# Varying a minibinder against ribosomal protein uL18

The target was bacterial uL18, a protein of the large ribosomal subunit.

Target sequence: MARLTAYERRKFRVRNRIKRTGRLRLSVFRSLKHIYAQIIDDEKGVTLVSASSLALKLKGNKTEVARQVGRALAEKALALGIKQVAFDRGPYKYHGRVKALAEGAREGGLEF

Starting minibinder, 76 residues: GPPSEEPPEEQRREIRNILEGLIYHARRGYSKSVLKHMAEFLKPYDREIVEEVIEEYKKRGKISRIIAEVLEEVLQ

Predicted complex (target, then binder):
């Protein structure tokens, strides 16, 4: 692409604002059966912690599973001294499993 | 049970979802290191099925150079 659309420029600006603040980013990724979350250090380009319903072998109600993933992520993060993050919902609406994961992460002690 | 023992169609659906997420994040400029961590979610699935779906995506022109490098490095 030689030229970005206005829509693409807006999307890039949001992502770039998050990176410029220097905050660690809680990034969510969801499949049909599983939900995944990472805390990413954008300046170093690395994942510091992650959790997923697949790795934790969680079963049952998908919303409750997502909440448990959020709590597990927060527990790992706090063990490394990570308390404040920027929540990045990715391409997903803030509801359902994505919202439940965020709520679980807050319950586990993450601030955002 | 283990993801590699699930019916092939179920595995393909999950693999496609993982690849779409990878493609989305790559377009957003996430680093290669972050993309590699996401690509590791493919490892529990049947390797032949993973390769088949990746080939489908390559034929459709959906696998960028950075994604190809990430997949090669993670899946060996």
């Amino acid at each position: 692409m030689a030229r970005l659309t206005a829509y693409e420029r807006r999307k890039f600006r949001v992502r770039n604002r998050i990176k410029r603040t220097g905050r660690l980013r809680l990034s969510v990724f969801r499949s049909l059966k599983h939900i995944y979350a990472q805390i990413i250090d954008d300046e170093k380009g690395v994942t510091l912690v992650s959790a997923s319903s697949l790795a934790l072998k969680l079963k049952g109600n998908k919303t409750e599973v997502a909440r448990q993933v959020g709590r597990a992520l927060a527990e790992k993060a706090l063990a490394l001294g990570i308390k404040q993050v920027a929540f990045d919902r990715g391409p997903y609406k803030y509801h359902g499993r994505v919202k439940a994961l965020a709520e679980g992460a807050r319950e586990g002690g993450l601030e955002f | 049970g283990p993801p590699s023992e699930e019916p092939p169609e179920e595995q393909r659906r999950e693999i496609r979802n993982i690849l779409e997420g990878l493609i989305y994040h790559a377009r957003r400029g996430y680093s290669k290191s972050v993309l590699k961590h996401m690509a590791e979610f493919l490892k529990p699935y049947d390797r032949e099925i993973v390769e088949e779906v990746i080939e489908e995506y390559k034929k459709r022109g959906k696998i960028s150079r950075i994604i190809a490098e990430v997949l090669e490095e993670v899946l060996q």

The site lay across the target's strands, including S27, F29, Y36, Q38 and I40, and extended onto neighbouring loops and helices. Its charged residues included R25, K33 and D88. The binder faced it mainly with its first two helices and the loop between them. All structures were predicted, and binding outcomes were computed from their interfaces rather than measured. Each variant was made from the running best, initially the starting design.

## 1. Y30F, S33E, V34E

Binder loop residue Y30 lay against target R25 and I40 and hydrogen-bonded to D88. In helix 2, S33 bonded to the target's G45 backbone and V34 touched its I40. With these changes introduced, predicted binding was looser, and the variant was dropped. It had no reliable placement. Losing the hydroxyl or putting charge beside hydrophobic target I40 could have been responsible.

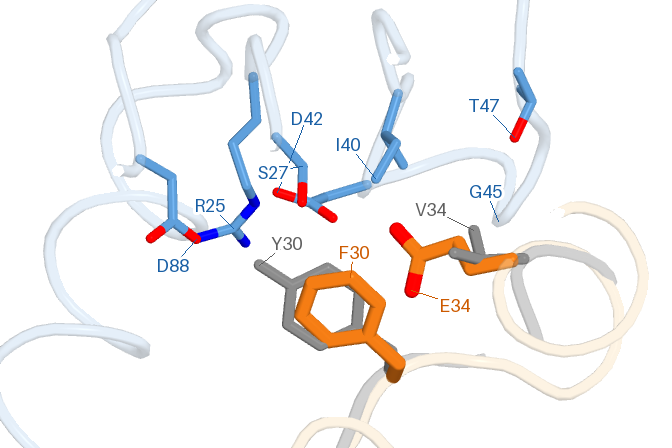
Y30F and V34E laid onto the earlier pose near target R25, I40 and D88, with old side chains gray, new ones orange and target residues blue. The close-ups each come from a single predicted structure, whose polar contacts are dashed; the text counts only contacts that most of the models share.

## 2. E14K

Binder E14, in helix 1, hydrogen-bonded to target S31 and the K33 backbone, and also rested against K33. Edited this way, the binder was expected to bind far less strongly, and the change was discarded. No dependable pose emerged. Lysine probably lost the carboxylate's hydrogen bonds while bringing positive charge toward target K33.

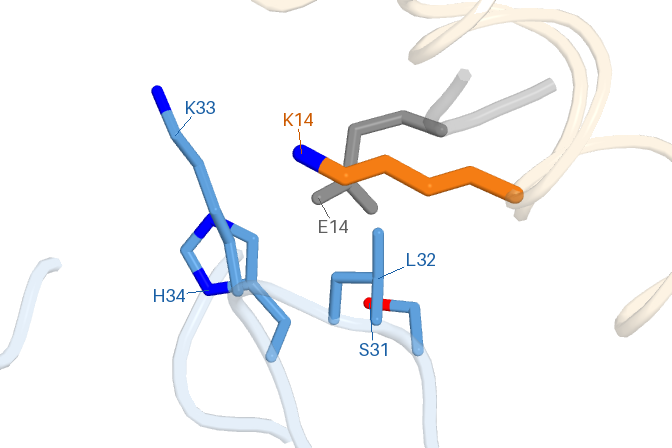
E14K beside target S31, L32, K33 and H34.

## 3. R13Y, E14K, Y24F

Along binder helix 1, R13 touched target L32, E14 held target S31 and K33, and Y24 covered target G90 and P91. The set was predicted to be very detrimental to binding and was not kept. Its placement was uncertain. E14K had done similar damage alone, so little could be learned about the aromatic substitutions.

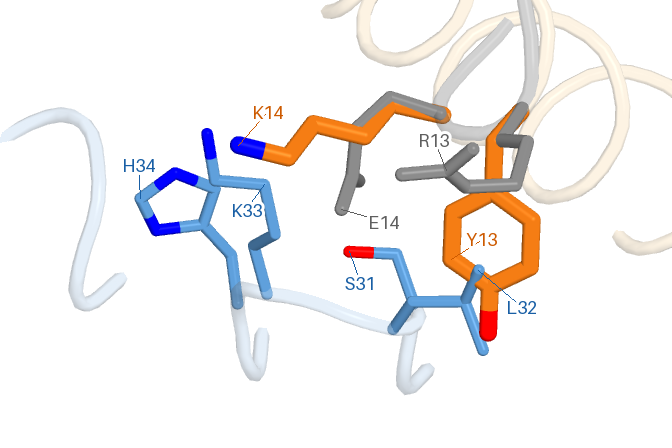
E14K and R13Y laid onto the earlier pose near target S31, L32 and K33.

## 4. R27A

Binder R27, in helix 1, had no persistent target contact. Checked in silico, the change looked like a wash, and the running best stood. Alanine only grazed target Y7 and K11, suggesting that this position contributed little.

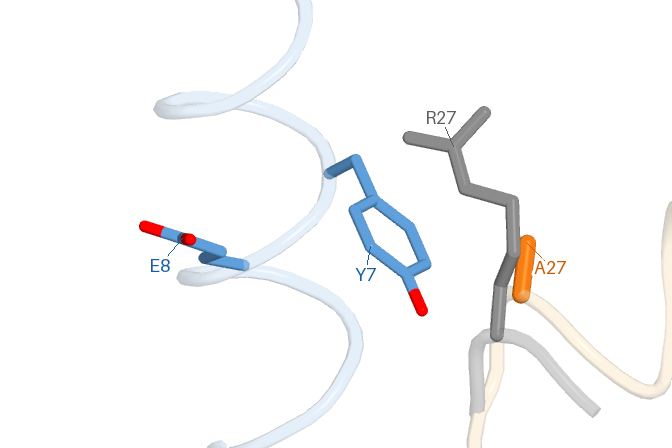
R27A near target Y7 and E8.

## 5. E14G, N17L, F41M

Binder E14 bonded to target S31 and K33, nearby N17 touched target S31, and F41 in helix 2 met target Y36. Introducing the three changes gave much looser predicted binding, and they were dropped. The model could not place the variant confidently. Glycine removes the carboxylate and tends to destabilize helices, a plausible cause that was not isolated.

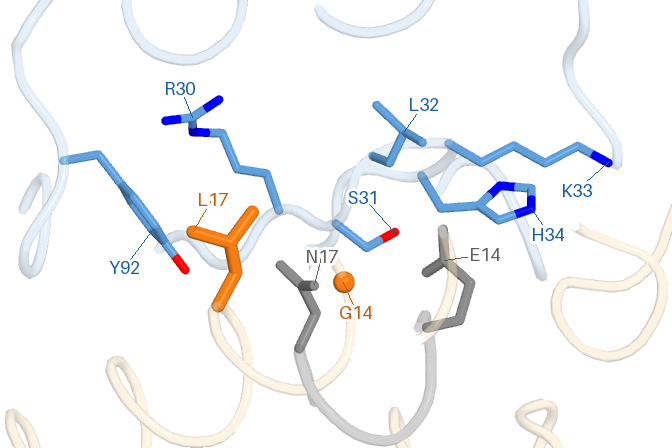
N17L and E14G near target S31, L32 and K33.

## 6. M38K

Binder M38, in helix 2, rested on target F29. With lysine there, the binder was predicted to bind less strongly, so methionine stayed. No clear binding mode was found. Placing a charged amine at a hydrophobic contact probably carried a desolvation cost.

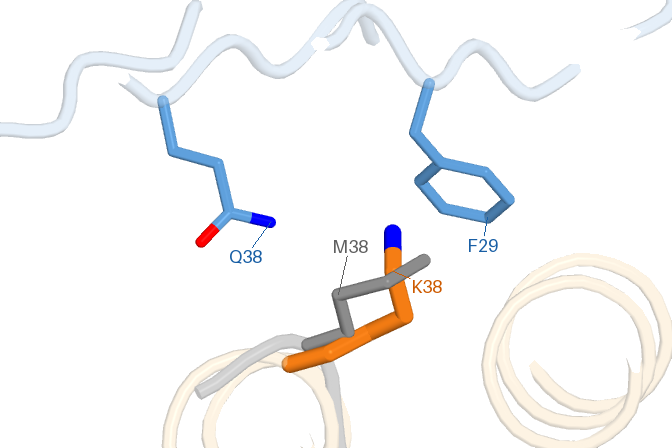
M38K beside target F29 and Q38.

## 7. Y24S, H25W, S33A

Binder Y24 lay on target G90 and P91, its helix 1 neighbour H25 hydrogen-bonded to target S27, and S33 bonded to the target's G45 backbone. The combination was predicted to benefit binding and became the running best.

W25 spread over target S27, Q38 and I40, and binder Y30 gained a hydrogen bond to target S27. S24 made no lasting contact, and A33 only brushed target G45. The broad indole ring seemed the likeliest source of the gain, although the changes were not tested separately.

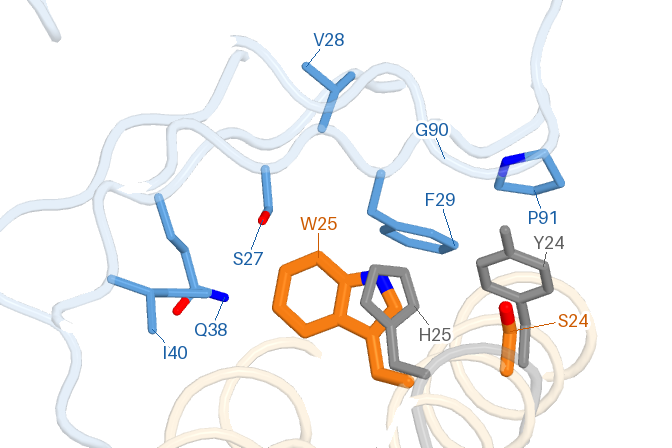
H25W and Y24S with target S27, Q38, I40, G90 and P91.

## 8. E6D, E14D, W25T

Binder E6, in the opening loop, formed a salt bridge with target K33. E14 bonded to target S31 and K33, and W25 covered target S27, Q38 and I40. In silico, this looked like a large downgrade, and it was set aside. The pose was unresolved. Aspartates keep the charge but may have lacked the reach, and threonine offers much less surface than tryptophan.

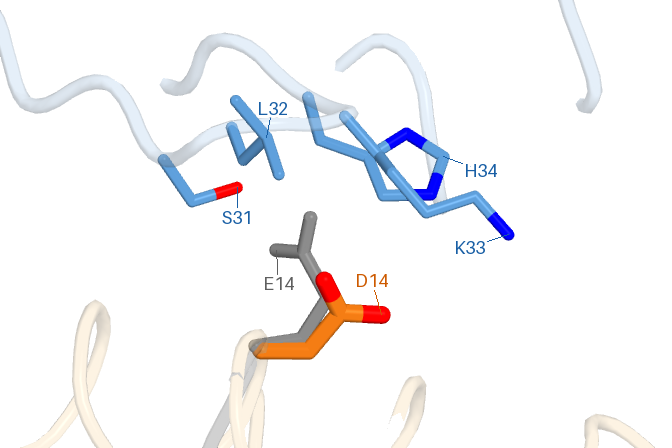
E14D laid onto the earlier pose near target S31 and K33.

## 9. G21I, V34H, H37Q

Binder G21, in helix 1, skimmed target F29. In helix 2, V34 touched target I40 and V46, while H37 met target Q38 and T47 and hydrogen-bonded to S50. With the changes in place, modelled binding was far looser, and none was kept. No trustworthy pose remained. Added bulk at binder positions 21 and 34 may have held the helices away from the strands.

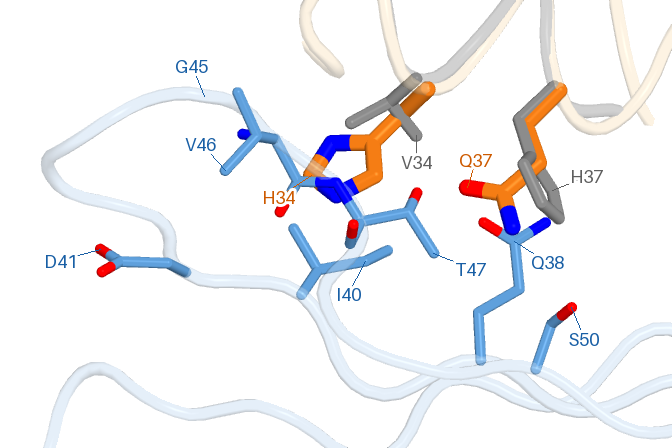
H37Q and V34H laid onto the earlier pose near target Q38, I40, V46 and S50.

## 10. E6D, R28K, I66L

Binder E6 paired with target K33, and R28 in helix 1 formed a salt bridge with target D88, close to the like charge of target R25. Binder I66, in helix 4, had no regular target partner. So edited, the binder was expected to bind much less strongly and was dropped. Its position was uncertain, leaving the cost of these conservative changes unexplained, though both salt bridges may have needed longer side chains.

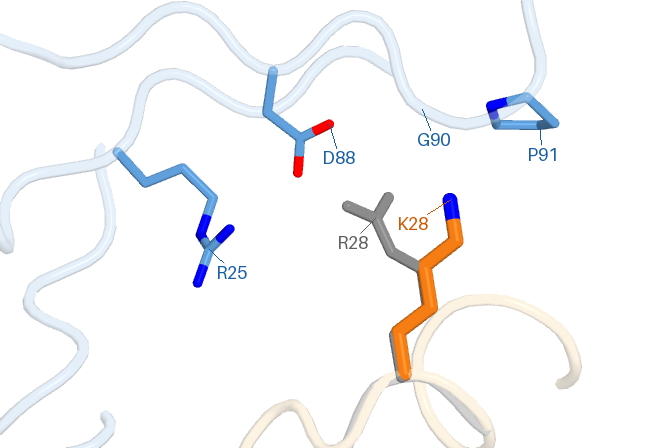
R28K laid onto the earlier pose near target R25 and D88.

## 11. N17D

Binder N17, in helix 1, sat against target S31. The change was predicted to be highly beneficial for binding and gave the new running best. D17 kept that contact and added a hydrogen bond to the target's L32 backbone. Aspartate is nearly the same size as asparagine but is a stronger acceptor, which probably suited a backbone NH there.

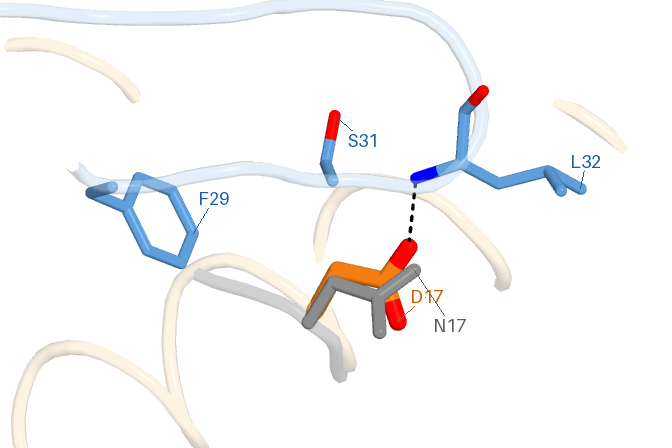
N17D beside target F29, S31 and L32.

## 12. E14D, D17S, Y30H

Binder E14 and D17 hydrogen-bonded to the target stretch from S31 to K33. Binder Y30 touched target R25 and I40 and bonded to S27 and D88. The computed result was a large downgrade, and the running best stood. The variant lacked a convincing pose. All three replacements were shorter and may have failed to reach their partners.

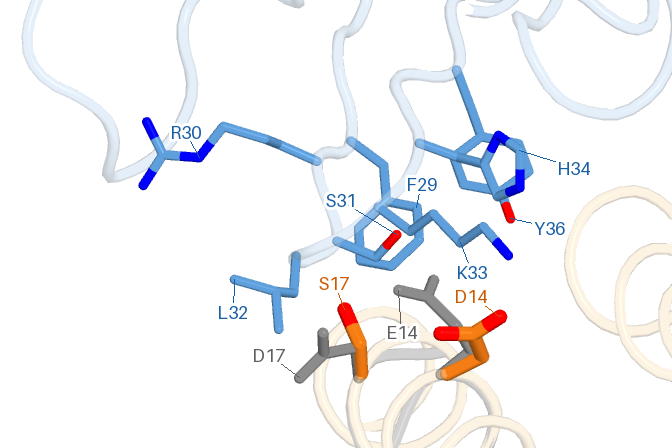
E14D and D17S laid onto the earlier pose near target S31, L32 and K33.

## 13. P3A, W25M, R28N

Binder P3, in the opening loop, grazed target L54. W25 covered target S27, F29, Q38 and I40, and R28 paired with target D88. Introducing these changes made predicted binding much looser, and they were discarded.

The pose shifted. A3 settled on target L54, but M25 and N28 had no stable partners, and binder Y30 lost target R25, S27 and I40. New contacts from helix 2 apparently could not make up for these losses.

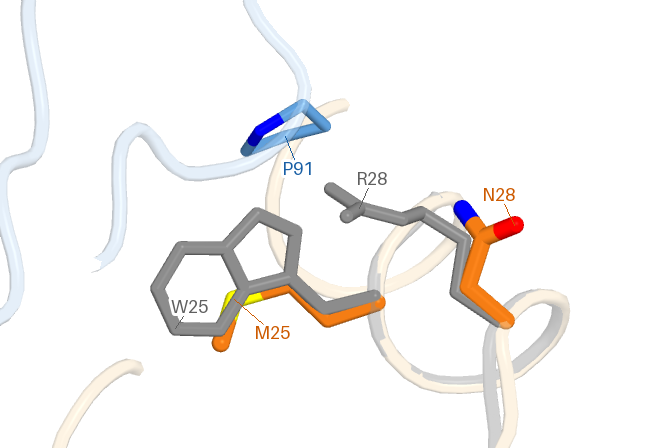
W25M and R28N near target P91, with the old binder laid onto the new pose.

## 14. Y45N

Binder Y45, in the loop after helix 2, only brushed target H34 and L54. With asparagine there, the binder was predicted to bind far less strongly, so tyrosine stayed. N45 made no sustained contact, and binder E14 exchanged its hold on target K33 for a hydrogen bond to target Y36. The tyrosine's light contacts did not explain so large a loss, and it may have supported the binder's own shape.

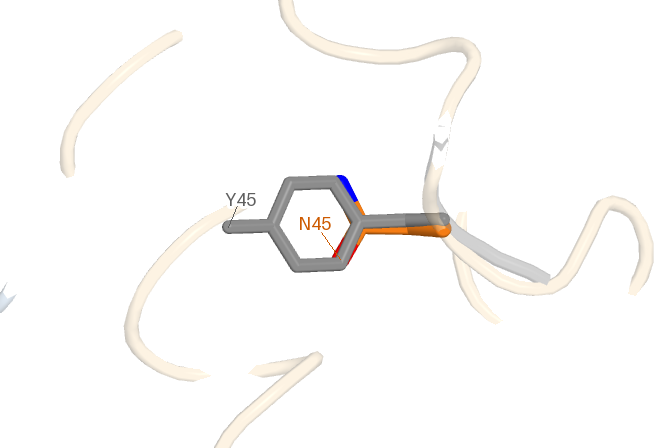
Y45N with the old binder laid onto the new pose and no target residue close enough to draw.

## 15. R28N

Binder R28 formed a salt bridge with target D88 near target R25. Applied alone, the change was predicted to be very detrimental to binding and was rejected. N28 had no consistent contact, and binder R13, E14 and W25 lost their packing against target L32, K33 and I40, respectively. The salt bridge probably helped seat all of helix 1, outweighing any repulsion from target R25.

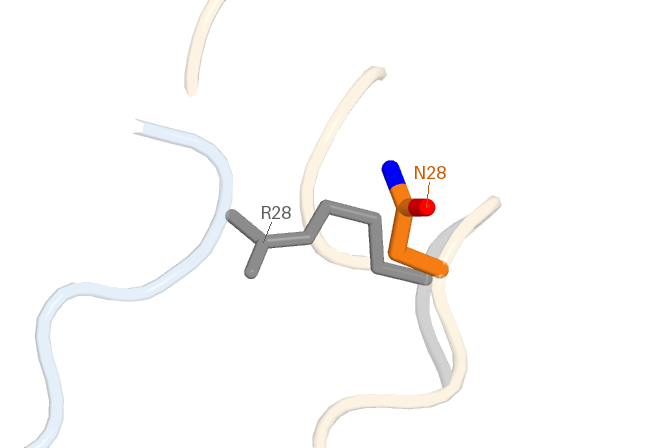
R28N with the old binder laid onto the new pose and no target residue within drawing range.

## 16. R13L, E14Q, W25Q

Binder R13 touched target L32, E14 bonded to target S31 and K33, and W25 lay across the target's strands. Checked in silico, the set looked like a major downgrade and was not kept. No reliable complex emerged. Neutralizing E14 or replacing the indole with a smaller polar group could each have contributed.

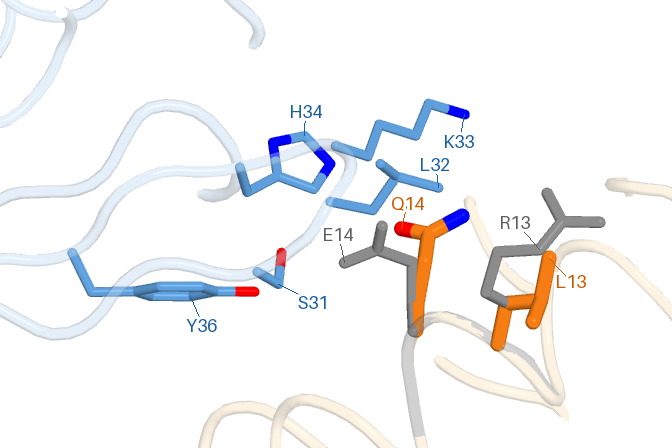
E14Q and R13L laid onto the earlier pose near target S31, L32 and K33.

## 17. R16K, S24Y, F41M

Binder R16 and S24, in helix 1, had no lasting target contacts, while F41 rested on target Y36. With these changes, predicted binding was far tighter, and the variant became the running best.

The binder shifted. Y24 hydrogen-bonded to the target's V28 backbone and lay against V28, F29, P91 and Y92, while M41 reached target Y36 and L54. Binder E14 left target S31 and met L54, binder E6 lost its salt bridge to target K33, and the binder's G1 backbone bonded to target K57. The restored tyrosine plausibly supplied a second aromatic anchor, with flexible methionine accommodating the move, but no single change could be credited.

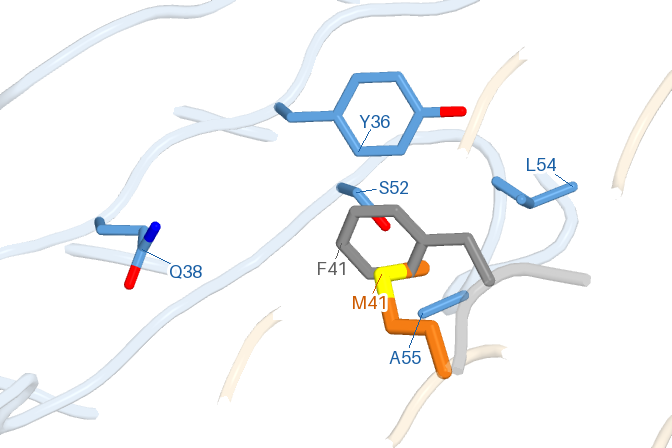
F41M near target Y36, Q38, S52, L54 and A55.

## 18. W25M

Binder W25 now hydrogen-bonded to target S27 and contacted S27, V28, F29, Y36 and Q38. The edited binder was expected to bind far less strongly, and tryptophan was retained. M25 barely reached target Q38, and the pose moved again, restoring earlier contacts such as the salt bridge from binder E6 to target K33. Methionine lacks the indole's flat face and NH, which probably held the newer arrangement together.

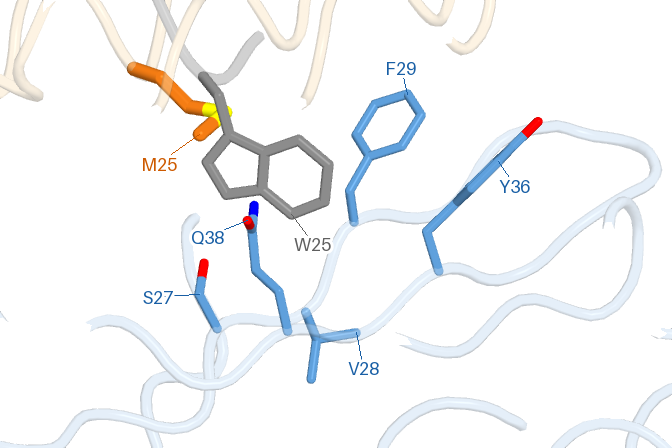
W25M with target S27, V28, F29, Y36 and Q38.

## 19. E10A, E20A, R27A

In binder helix 1, E10 and R27 had no persistent target contacts, and E20 skimmed target F29. The set was predicted to be roughly neutral for binding and was not carried forward. A20 rested on target F29, the other new alanines stayed unengaged, and binder Y30 lost its packing against target R25. These charges appeared dispensable in this pose.

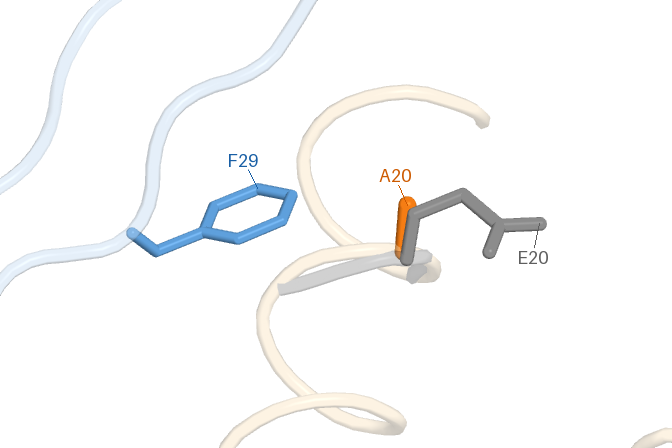
E20A beside target F29.

## The final design

The overall best was variant 17, predicted to bind far better than the start and with a confidently modelled interface. It carried R16K, N17D, H25W, S33A and F41M, with position 24 back at tyrosine.

Final sequence: GPPSEEPPEEQRREIKDILEGLIYWARRGYSKAVLKHMAEMLKPYDREIVEEVIEEYKKRGKISRIIAEVLEEVLQ

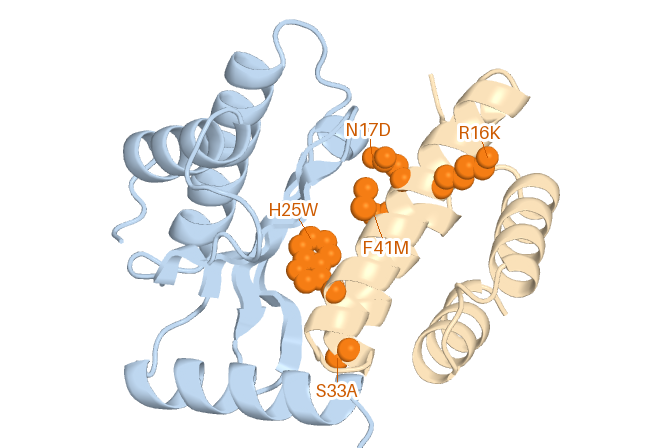
The whole final complex, with the target pale blue, the binder pale orange and side chains that differ from the start as orange spheres.

## What the predictions favored

The predictions favored adjacent aromatics on binder helix 1: tryptophan at 25 to cover the strands and bond to target S27, and tyrosine at 24 to reach the target's V28 backbone, F29, P91 and Y92. Flanking them, they favored arginine at 28, paired with target D88, and aspartate at 17, which ended up bonded to target S31 and Y36. Single changes supported the choices at 17, 25 and 28, whereas Y24 was changed only in combinations.

The binder's loop and helix 2 completed the interface. Y30 met target R25 and I40, and H37 bonded to target S50. Hydrophobic side chains suited binder position 34, against target I40 and V46, and positions 38 and 41, around target Y36.

The predictions disfavored lysine at binder positions 14 and 38 and asparagine at 45, all tested before variant 17 shifted the pose, so glutamate, methionine and tyrosine remained the respective choices. Alanine was tolerated at 10, 20 and 27, but every variant that shrank W25 or shortened R28 was predicted to bind far less strongly.